Q: The target is a short-chain dehydrogenase from Actinomycetota: MQNAVIITGGGSGLGKALAKLLSSKGESVITIDRSGEVDLKADLSTVNGRVEAVQKSLELCPSPKAVVSNAGLSPIHSNPIEILEVNWFGAVHILEHFLSPLSLNAGSSAVAVSSIGAAIGGDPVLEQYLLDRNSDKAIDLVTKLSKASPLDAGIIAYSSCKSALARFVRLNTLKWAEAGVRLNGIAPGKMETPMLDSLLAHPNVSSGIEAMPTGIAKSAPAEEVANVIDFFLNPKSSFVHGQILYVDGGSEALLRPDLI

The starting binder is a nanobody, numbered sequentially: QVQLQESGGGLVQAGGSLRLSCAVSGSLLRFNRVGWYRQAPGKQREFVASILGFIVIYYRDSVKGRFTISRDNAKNTVYLQMNSLKPEDTAVYYCNARGYPDPYDEEEVDYWGQGTQVTVSS

The two are predicted to dock like this:
């Protein structure tokens, strides 16, 4: 297989919608997820699972066209440590280990899937531990939070991971440009997926989700967000590099109108 | 130095409403947790409501359904809308924000306002 698009989290939600979109356009797609109907089953919460995912992907496609790091756990996931492992350590492992293979393919690109959660609710100390790759301190901090409130720990871990991932994209702009590979991120707002359904059903979270300011619409189908990722993978966006785009109907701009 | 200033307290009849405001110096965005506590004479300060980011909202059971916490980042203000007030709600209400003193500290601290008096008459 040549010029495949590698998608993590391809078994559900946005990743599944994107895989369907790209396949309908005749693109070769390799989907990775811990469950669901995907090309590769892998658990990104473990080092061995990340290594296996990269290795098996490259056995199927030695010269991928693009990588979409989309796999992620919900902020209300029962184990906040797994949120760190999947949403940050797994995500950056995938991105970093695909840089060299992508660099062999002219016009290649990568997209990191962040979240509106990157805009608020993170812990700046946790974010710095993540960016410094200090996993012991990151795990210790989240463990302490989780003993007091697993829900609070999950929300903080999720937002901190998504913020750190957006900053990873920005901080790696020169390194990826020197390799000839574009790296961008998107930050979806309320997207119609099983994850949003579970948040809307949660007694301590649902009212906050409903109160989030929105402009164009209260939520969007995952397919509309997938169209934006497709644009970042397309040669028409060849001058777009190191950017984080909030795809949220205006929510982040309403929350932070003075930040560019 | 972070400053929190409450306003909107006063005297109100039972069944009435008040809206408390907490103006935060600088940017409210630096605080992922904000909340309200209260203290009646001779009692310990007790939790009333909190909001983590924009997503997680907690209420003390006795105020659930009657009080609503919110935050307005553009105005750097935290609100507490208090409806169906009871004499038991009489207390000094304190605004709270939790965060780091500066970006290089690894220890969060609580910042408190001076308080605003709420008195609910029978």
């Amino acid at each position: 297989m040549q010029n495949a698009v590698i998608i993590t989290g391809g078994g559900s939600g946005l990743g599944k919608a994107l895989a369907k979109l790209l396949s309908s356009k005749g693109e070769s797609v390799i989907t990775i997820d811990r469950s669901g109907e995907v090309d590769l089953k892998a658990d990104l919460s473990t080092v061995n699972g990340r290594v296996e995912a990269v290795q098996k992907s490259l056995e199927l496609c030695p010269s991928p066209k693009a990588v979409v790091s989309n796999a992620g756990l919900s902020p209300i996931h029962s184990n906040p440590i797994e949120i760190l492992e999947v949403n940050w350590f797994g995500a950056v492992h995938i991105l970093e280990h695909f840089l060299s293979p992508l660099s062999l393919n002219a016009g290649s690109s990568a997209v990191a899937v962040s979240s509106i959660g990157a805009a608020i609710g993170g812990d700046p100390v946790l974010e710095q531990y993540l960016l410094d790759r200090n996993s012991d301190k990151a795990i210790d901090l989240v463990t302490k939070l989780s003993k007091a409130s697993p829900l609070d720990a999950g929300i903080i871990a999720y937002s901190s991971c998504k913020s750190a991932l957006a900053r990873f994209v920005r901080l790696n702009t020169l390194k990826w440009a020197e390799a000839g590979v574009r790296l961008n991120g998107i930050a979806p707002g309320k997207m119609e997926t099983p994850m949003l359904d579970s948040l809307l059903a949660h007694p301590n979270v649902s009212s906050g989700i409903e109160a989030m300011p929105t402009g164009i619409a209260k939520s969007a189908p995952a397919e509309e967000v997938a169209n934006v990722i497709d644009f970042f993978l397309n040669p028409k966006s060849s001058f777009v590099h190191g950017q984080i785009l909030y795809v949220d109907g205006g929510s982040e701009a309403l929350l932070r109108p003075d930040l560019i | 130095q972070v400053q929190l200033q409450e306003s909107g307290g006063g005297l109100v009849q039972a069944g009435g409403s008040l809206r408390l405001s907490c103006a935060v110096s600088g940017s409210l965005l630096r605080f992922n947790r904000v909340g309200w506590y209260r203290q009646a004479p001779g009692k310990q300060r007790e939790f009333v409501a909190s909001i983590l980011g924009f997503i997680v909202i907690y209420y003390r059971d006795s105020v659930k359904g009657r009080f609503t916490i919110s935050r307005d980042n553009a105005k750097n203000t935290v609100y507490l809308q208090m409806n169906s007030l009871k004499p038991e709600d009489t207390a000094v209400y304190y605004c709270n924000a939790r965060g780091y003193p500066d970006p290089y500290d690894e220890e969060e601290v609580d910042y408190w306002g001076q308080g605003t008096q709420v008195t609910v008459s029978s």

A: All structures and binding outcomes here are computed predictions, not measurements.

Q: The first variant mutates the binder with G53→Y in CDR2 and D105→F in CDR3. G53 grazes target I120 and G121, and D105 grazes target V125. Briefly, what is the predicted effect on binding?

A: It is greatly impaired, with no reliable pose. Either new ring may be too bulky for its site. The starting design remains the reference.

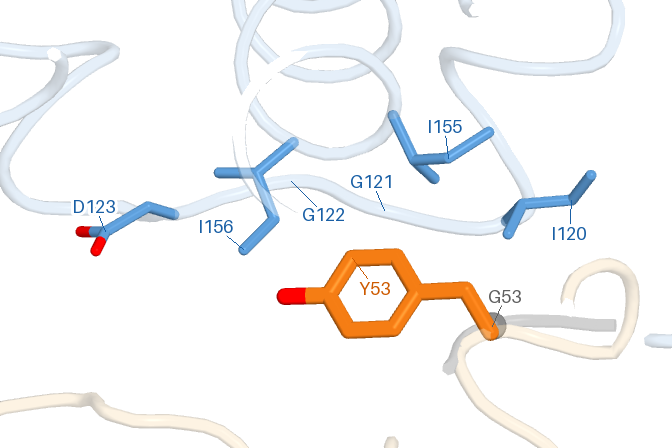
G53→Y near target I120 and G121, with old side chains gray, new ones orange and target residues blue. These views use one predicted model apiece and draw its polar contacts as dashes; the text follows the consensus of the predictions, so the two can differ.

Q: In CDR2, L52 rests against target D152, I155 and I156, and I55 against target V205 and I209. Will the target be bound less tightly after L52→K and I55→L?

A: Yes, much less tightly, the prediction says. The pose shifts: K52 hydrogen-bonds to the backbone of target G122, and L55 meets target I155, V205 and G208. A charge may be unwelcome beside the two isoleucines.

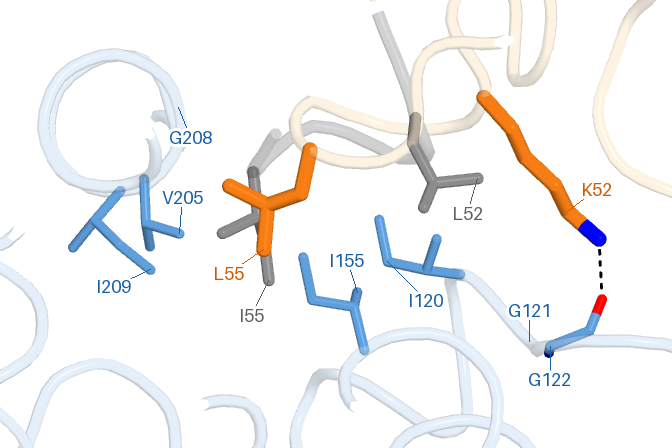
L52→K and I55→L among target G122, I155, V205 and I209.

Q: Binder I57 hydrogen-bonds through its backbone to target N204, while Y58 touches N204 and hydrogen-bonds to target D152. Would I57→L with Y58→N be preferred over the reference?

A: No, the reference is predicted to bind far better, and the variant's placement is uncertain. Leucine could keep the backbone bonds, so suspicion falls on asparagine, probably too short to replace tyrosine.

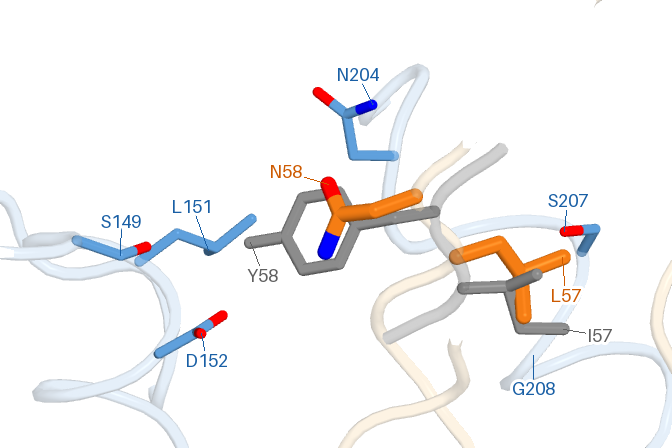
I57→L and Y58→N near target D152 and N204.

Q: Binder V56 lies against target L151 and I155, next to I57 and its bonds to target N204. Is V56→R with I57→H likely to harm binding?

A: Yes, likely very harmful, and no convincing complex emerges. Arginine brings length and charge to a greasy patch, though histidine may share the blame.

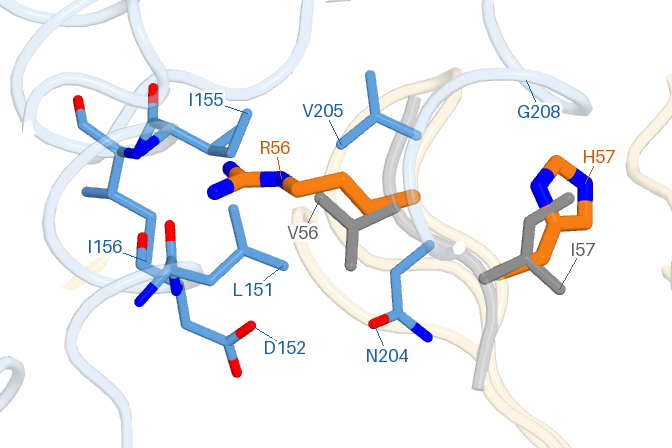
V56→R and I57→H, laid onto the reference pose, near target L151, I155 and N204.

Q: In CDR2, F54 contacts target I120 and L255, and I55 contacts target V205 and I209. What happens to binding with F54→W and I55→S?

A: It likely drops sharply, leaving the pose in doubt. Tryptophan may crowd its site, while serine gives up hydrophobic surface.

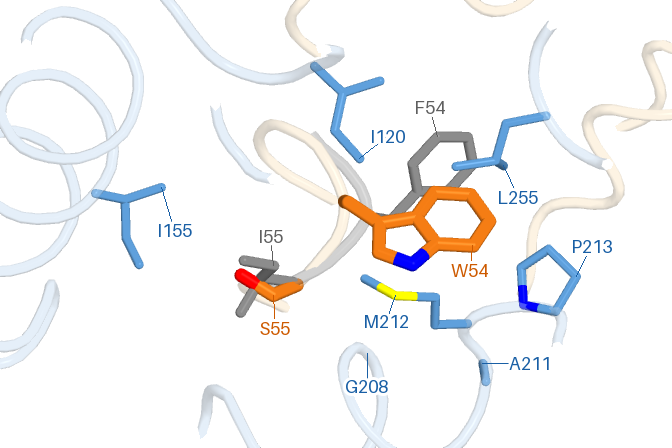
F54→W and I55→S near target I120, M212 and L255.

Q: N32 in CDR1 touches target G121 and hydrogen-bonds to the G122 backbone. Y100 in CDR3 hydrogen-bonds to target D123 and covers P124 and V125. Is N32→R with Y100→R an upgrade or a downgrade?

A: Neither; it is a predicted sideways move, so the reference stays. Both arginines form salt bridges with target D123, with R32 also touching I156 and R100 touching V125. Binder P103 gains target P124, but binder E106 stops leaning on target Y129. Gains and losses may cancel.

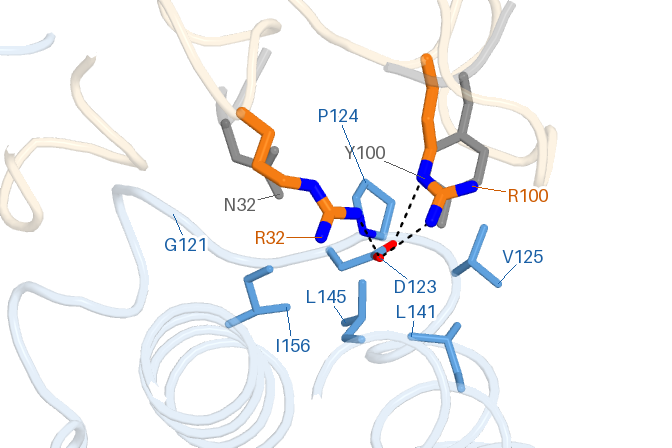
N32→R and Y100→R around target D123, V125 and I156.

Q: Binder Y58 hydrogen-bonds to target D152. E106 in CDR3 hydrogen-bonds to target Y129 and pairs with K137. Briefly, what do Y58→H and E106→D do to binding?

A: They are predicted to impair it severely, with no dependable pose. Both replacements are shorter and may not reach their partners.

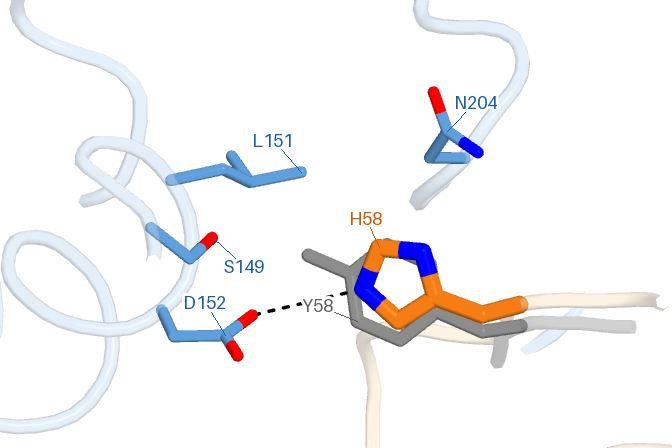
Y58→H near target D152 and N204.

Q: Binder Y100 sits on target D123, P124 and V125, while D102 has no lasting target contact. Will binding be less tight after Y100→R and D102→S?

A: No, it is predicted to be tighter, and this becomes the reference. R100 forms a salt bridge with target D123 and touches V125, while S102 stays free. Binder A74 gains target P257, and E106 again stops leaning on target Y129. Adding a positive charge and removing a negative one may suit D123, but neither mutation is isolated.

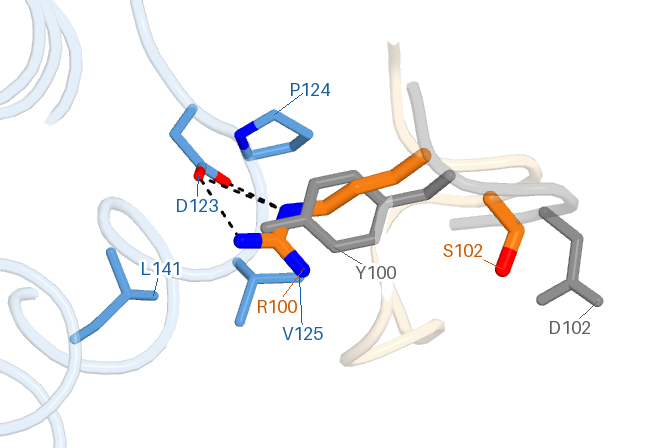
Y100→R and D102→S near target D123, P124 and V125.

Q: Binder L52 contacts target D152, I155 and I156, and R100 now pairs with target D123. Would L52→E with R100→S be preferred over the reference?

A: No, the reference is expected to bind much better, and the variant has no trustworthy pose. Glutamate may repel target D152, and serine cannot form the salt bridge.

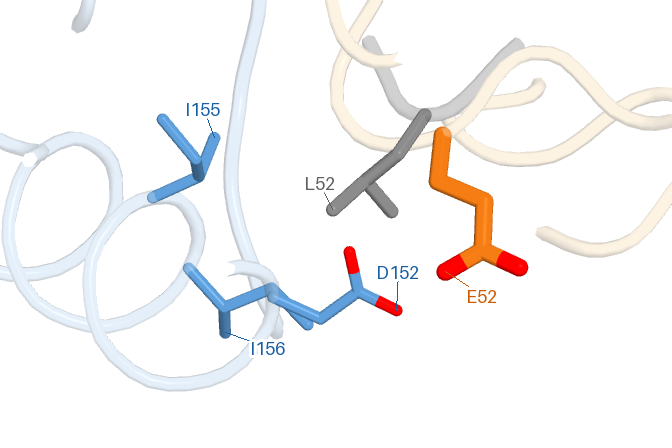
L52→E beside target D152, I155 and I156.

Q: In CDR3, R100 pairs with target D123 and P103 rests on target P124. Is R100→W with P103→Y likely to be harmful?

A: Yes, likely very harmful. W100 touches target D123, L145 and I156 without a salt bridge, and Y103 only skims target V125. Binder N32 loses its bond to target G122. Losing the charge pair and proline's rigidity may outweigh moving binder E108 away from the like-charged target D123.

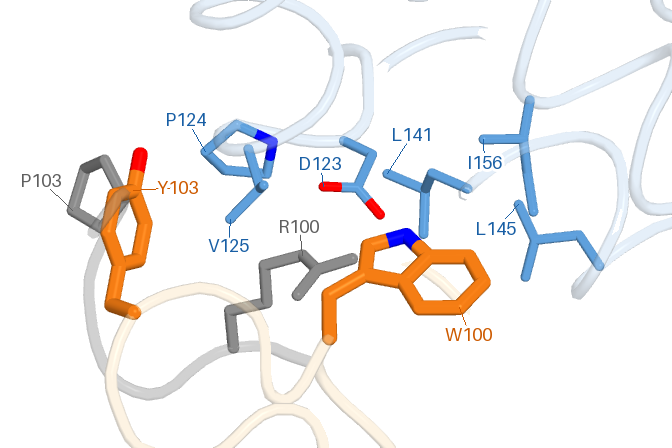
R100→W and P103→Y near target D123, P124, L145 and I156.

Q: In CDR1, N32 touches target G121 and G122, and R33 forms a salt bridge with target D152. What happens to binding with N32→R and R33→E?

A: It likely goes down. R32 touches target I156, E33 finds no stable partner, and binder A74 leaves target P257. Since N32→R appeared in a neutral variant, the charge reversal facing target D152 is the likelier cause.

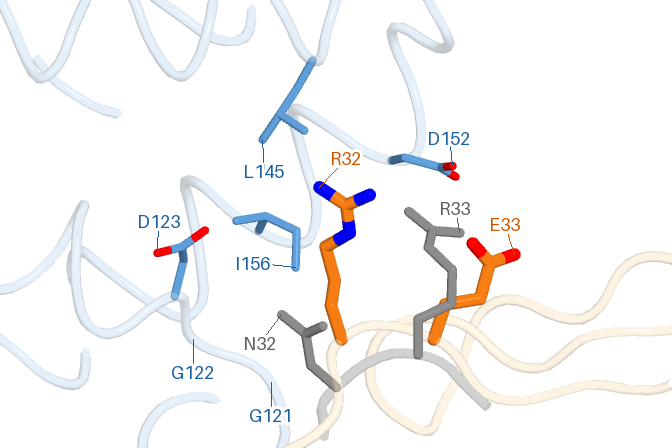
N32→R and R33→E near target G121, D152 and I156.

Q: Binder F54 lies against target I120 and L255, and D105 brushes target V125. Is F54→M with D105→S an upgrade or a downgrade?

A: A predicted upgrade, and the new reference. M54 keeps the same partners, and S105 still only brushes target V125. The contacts don't explain the gain, though flexible methionine may fit better, or shedding another negative charge may help.

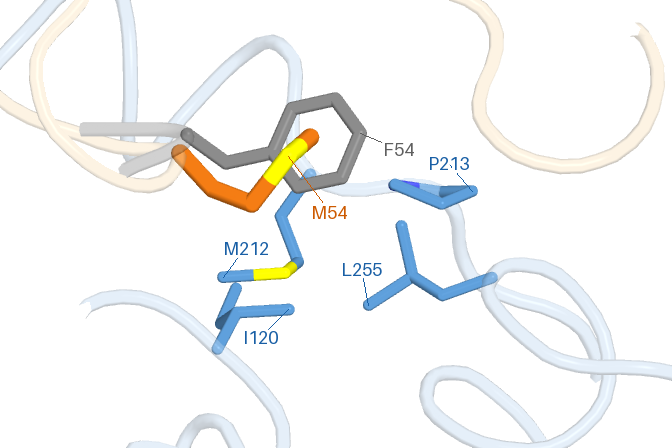
F54→M near target I120, M212 and L255.

Q: L29 in CDR1 contacts target R256, and P103 now only skims target P124 and V125. Briefly, how do L29→I and P103→Y affect binding?

A: They impair it greatly in the prediction. Yet I29 touches target I120, L255 and R256, while Y103 meets target P124 and hydrogen-bonds to R167. These contacts don't account for the loss. Both variants carrying P103→Y fare badly, so proline may shape the loop.

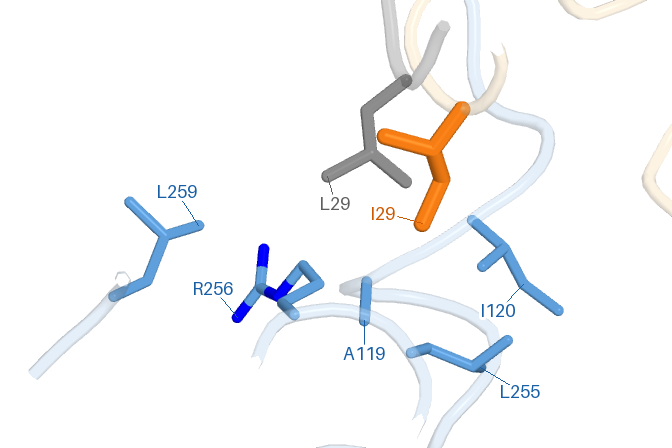
L29→I near target I120, L255 and R256.

Q: Binder L52 touches target D152, I155 and I156, and M54 touches target I120 and L255. Will binding be less tight after L52→M and M54→D?

A: Yes, far less tight by prediction, with the pose unresolved. Burying aspartate among hydrophobic residues is probably costly, which leaves the milder L52→M hard to judge.

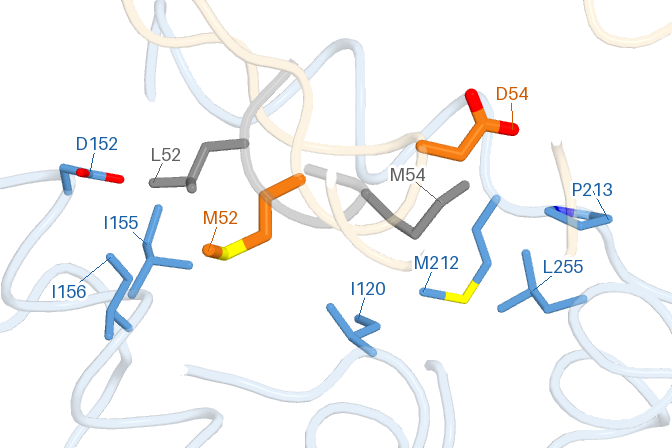
L52→M and M54→D near target I120, I155, I156 and L255.

Q: Binder R100 pairs with target D123 and covers P124 and V125, which S105 also grazes. Would R100→L with S105→R be preferred over the reference?

A: No, the reference is predicted to bind far better. L100 keeps only target P124, R105 has no lasting contact, and binder M54 loses target L255. Position 100 seems to need a polar partner for target D123, as tyrosine and arginine both provide.

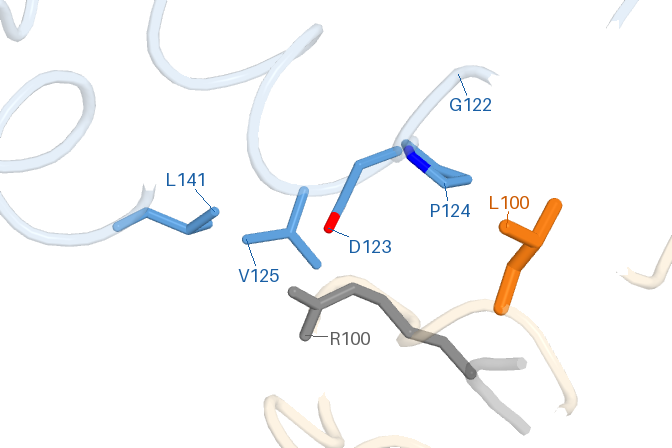
R100→L near target D123, P124 and V125.

Q: Binder N32 touches target G121, which G53 only brushes. Is N32→L with G53→L likely to be harmful?

A: No, likely beneficial, and this becomes the reference. L53 nestles against target I120, G122, I155 and I156, and L32 rests on target D123. Binder V56 gains target N204 and I57 gains S207, while I55 loses G208. Leucine plausibly fills a hydrophobic hollow that glycine leaves empty and tyrosine may overfill, though L32 could contribute too.

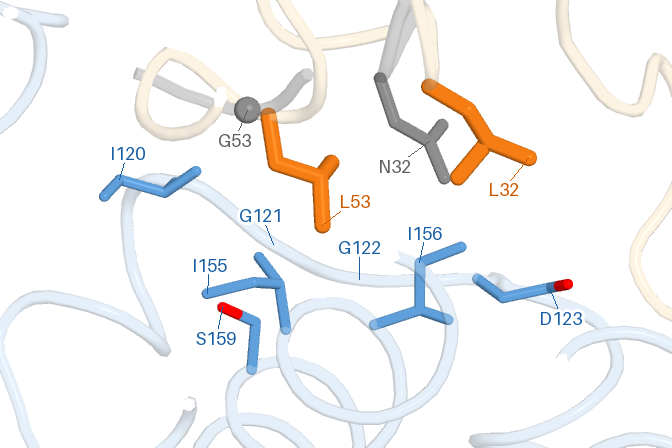
N32→L and G53→L among target I120, G122, D123, I155 and I156.

Q: Binder L29 contacts target R256, and L52 contacts target D152, I155 and I156. What happens to binding with L29→W and L52→K?

A: It likely falls steeply. W29 touches target R256 and L259 and hydrogen-bonds to the L255 backbone, and binder R71 gains target A211. K52 pairs with target D152 but leaves both isoleucines, while binder R33 loses its own bridge to D152. Binder L32 and L53 lose target D123 and G122, respectively. Lysine may displace an existing charge pair while sacrificing hydrophobic contact.

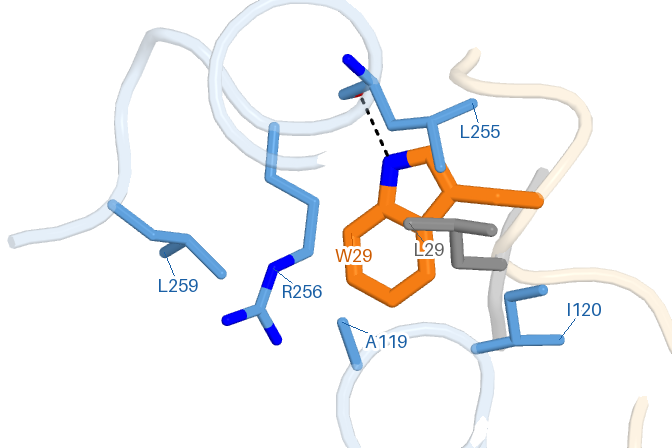
L29→W near target L255, R256 and L259.

Q: Which design is best overall?

A: The one carrying N32→L, G53→L, F54→M, Y100→R, D102→S and D105→S. It has a confident modelled interface and is predicted to bind far better than the start: QVQLQESGGGLVQAGGSLRLSCAVSGSLLRFLRVGWYRQAPGKQREFVASILLMIVIYYRDSVKGRFTISRDNAKNTVYLQMNSLKPEDTAVYYCNARGRPSPYSEEEVDYWGQGTQVTVSS

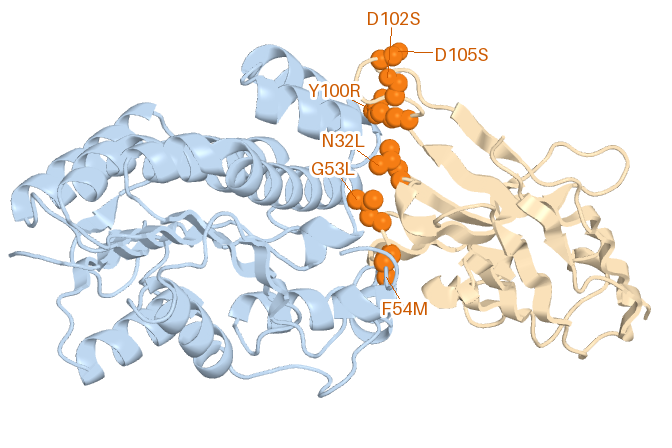
The final complex, with the target pale blue, the binder pale orange and side chains that differ from the start as orange spheres.

Q: What does this target want from a binder?

A: The predictions favor a hydrophobic CDR2 core. Binder L52 and L53 cover target I155 and I156, M54 meets I120, M212 and L255, and I55 and V56 reach V205, I209 and L151. Binder I57 adds backbone hydrogen bonds to target N204.

Around that core, they favor polar partners for the target's aspartates: binder R33 and Y58 for D152, and R100 for D123. The best design also has L29, L32 and P103, keeps E106 bonded to target Y129, and carries small, neutral serines at 102 and 105.

They disfavor charges at binder positions 52, 54 and 56, larger rings at 53 and 54, shorter residues at 58, an acid at 33, and losing position 100's polar bond to target D123. Mutations come in pairs throughout, so these single-position preferences remain inferences.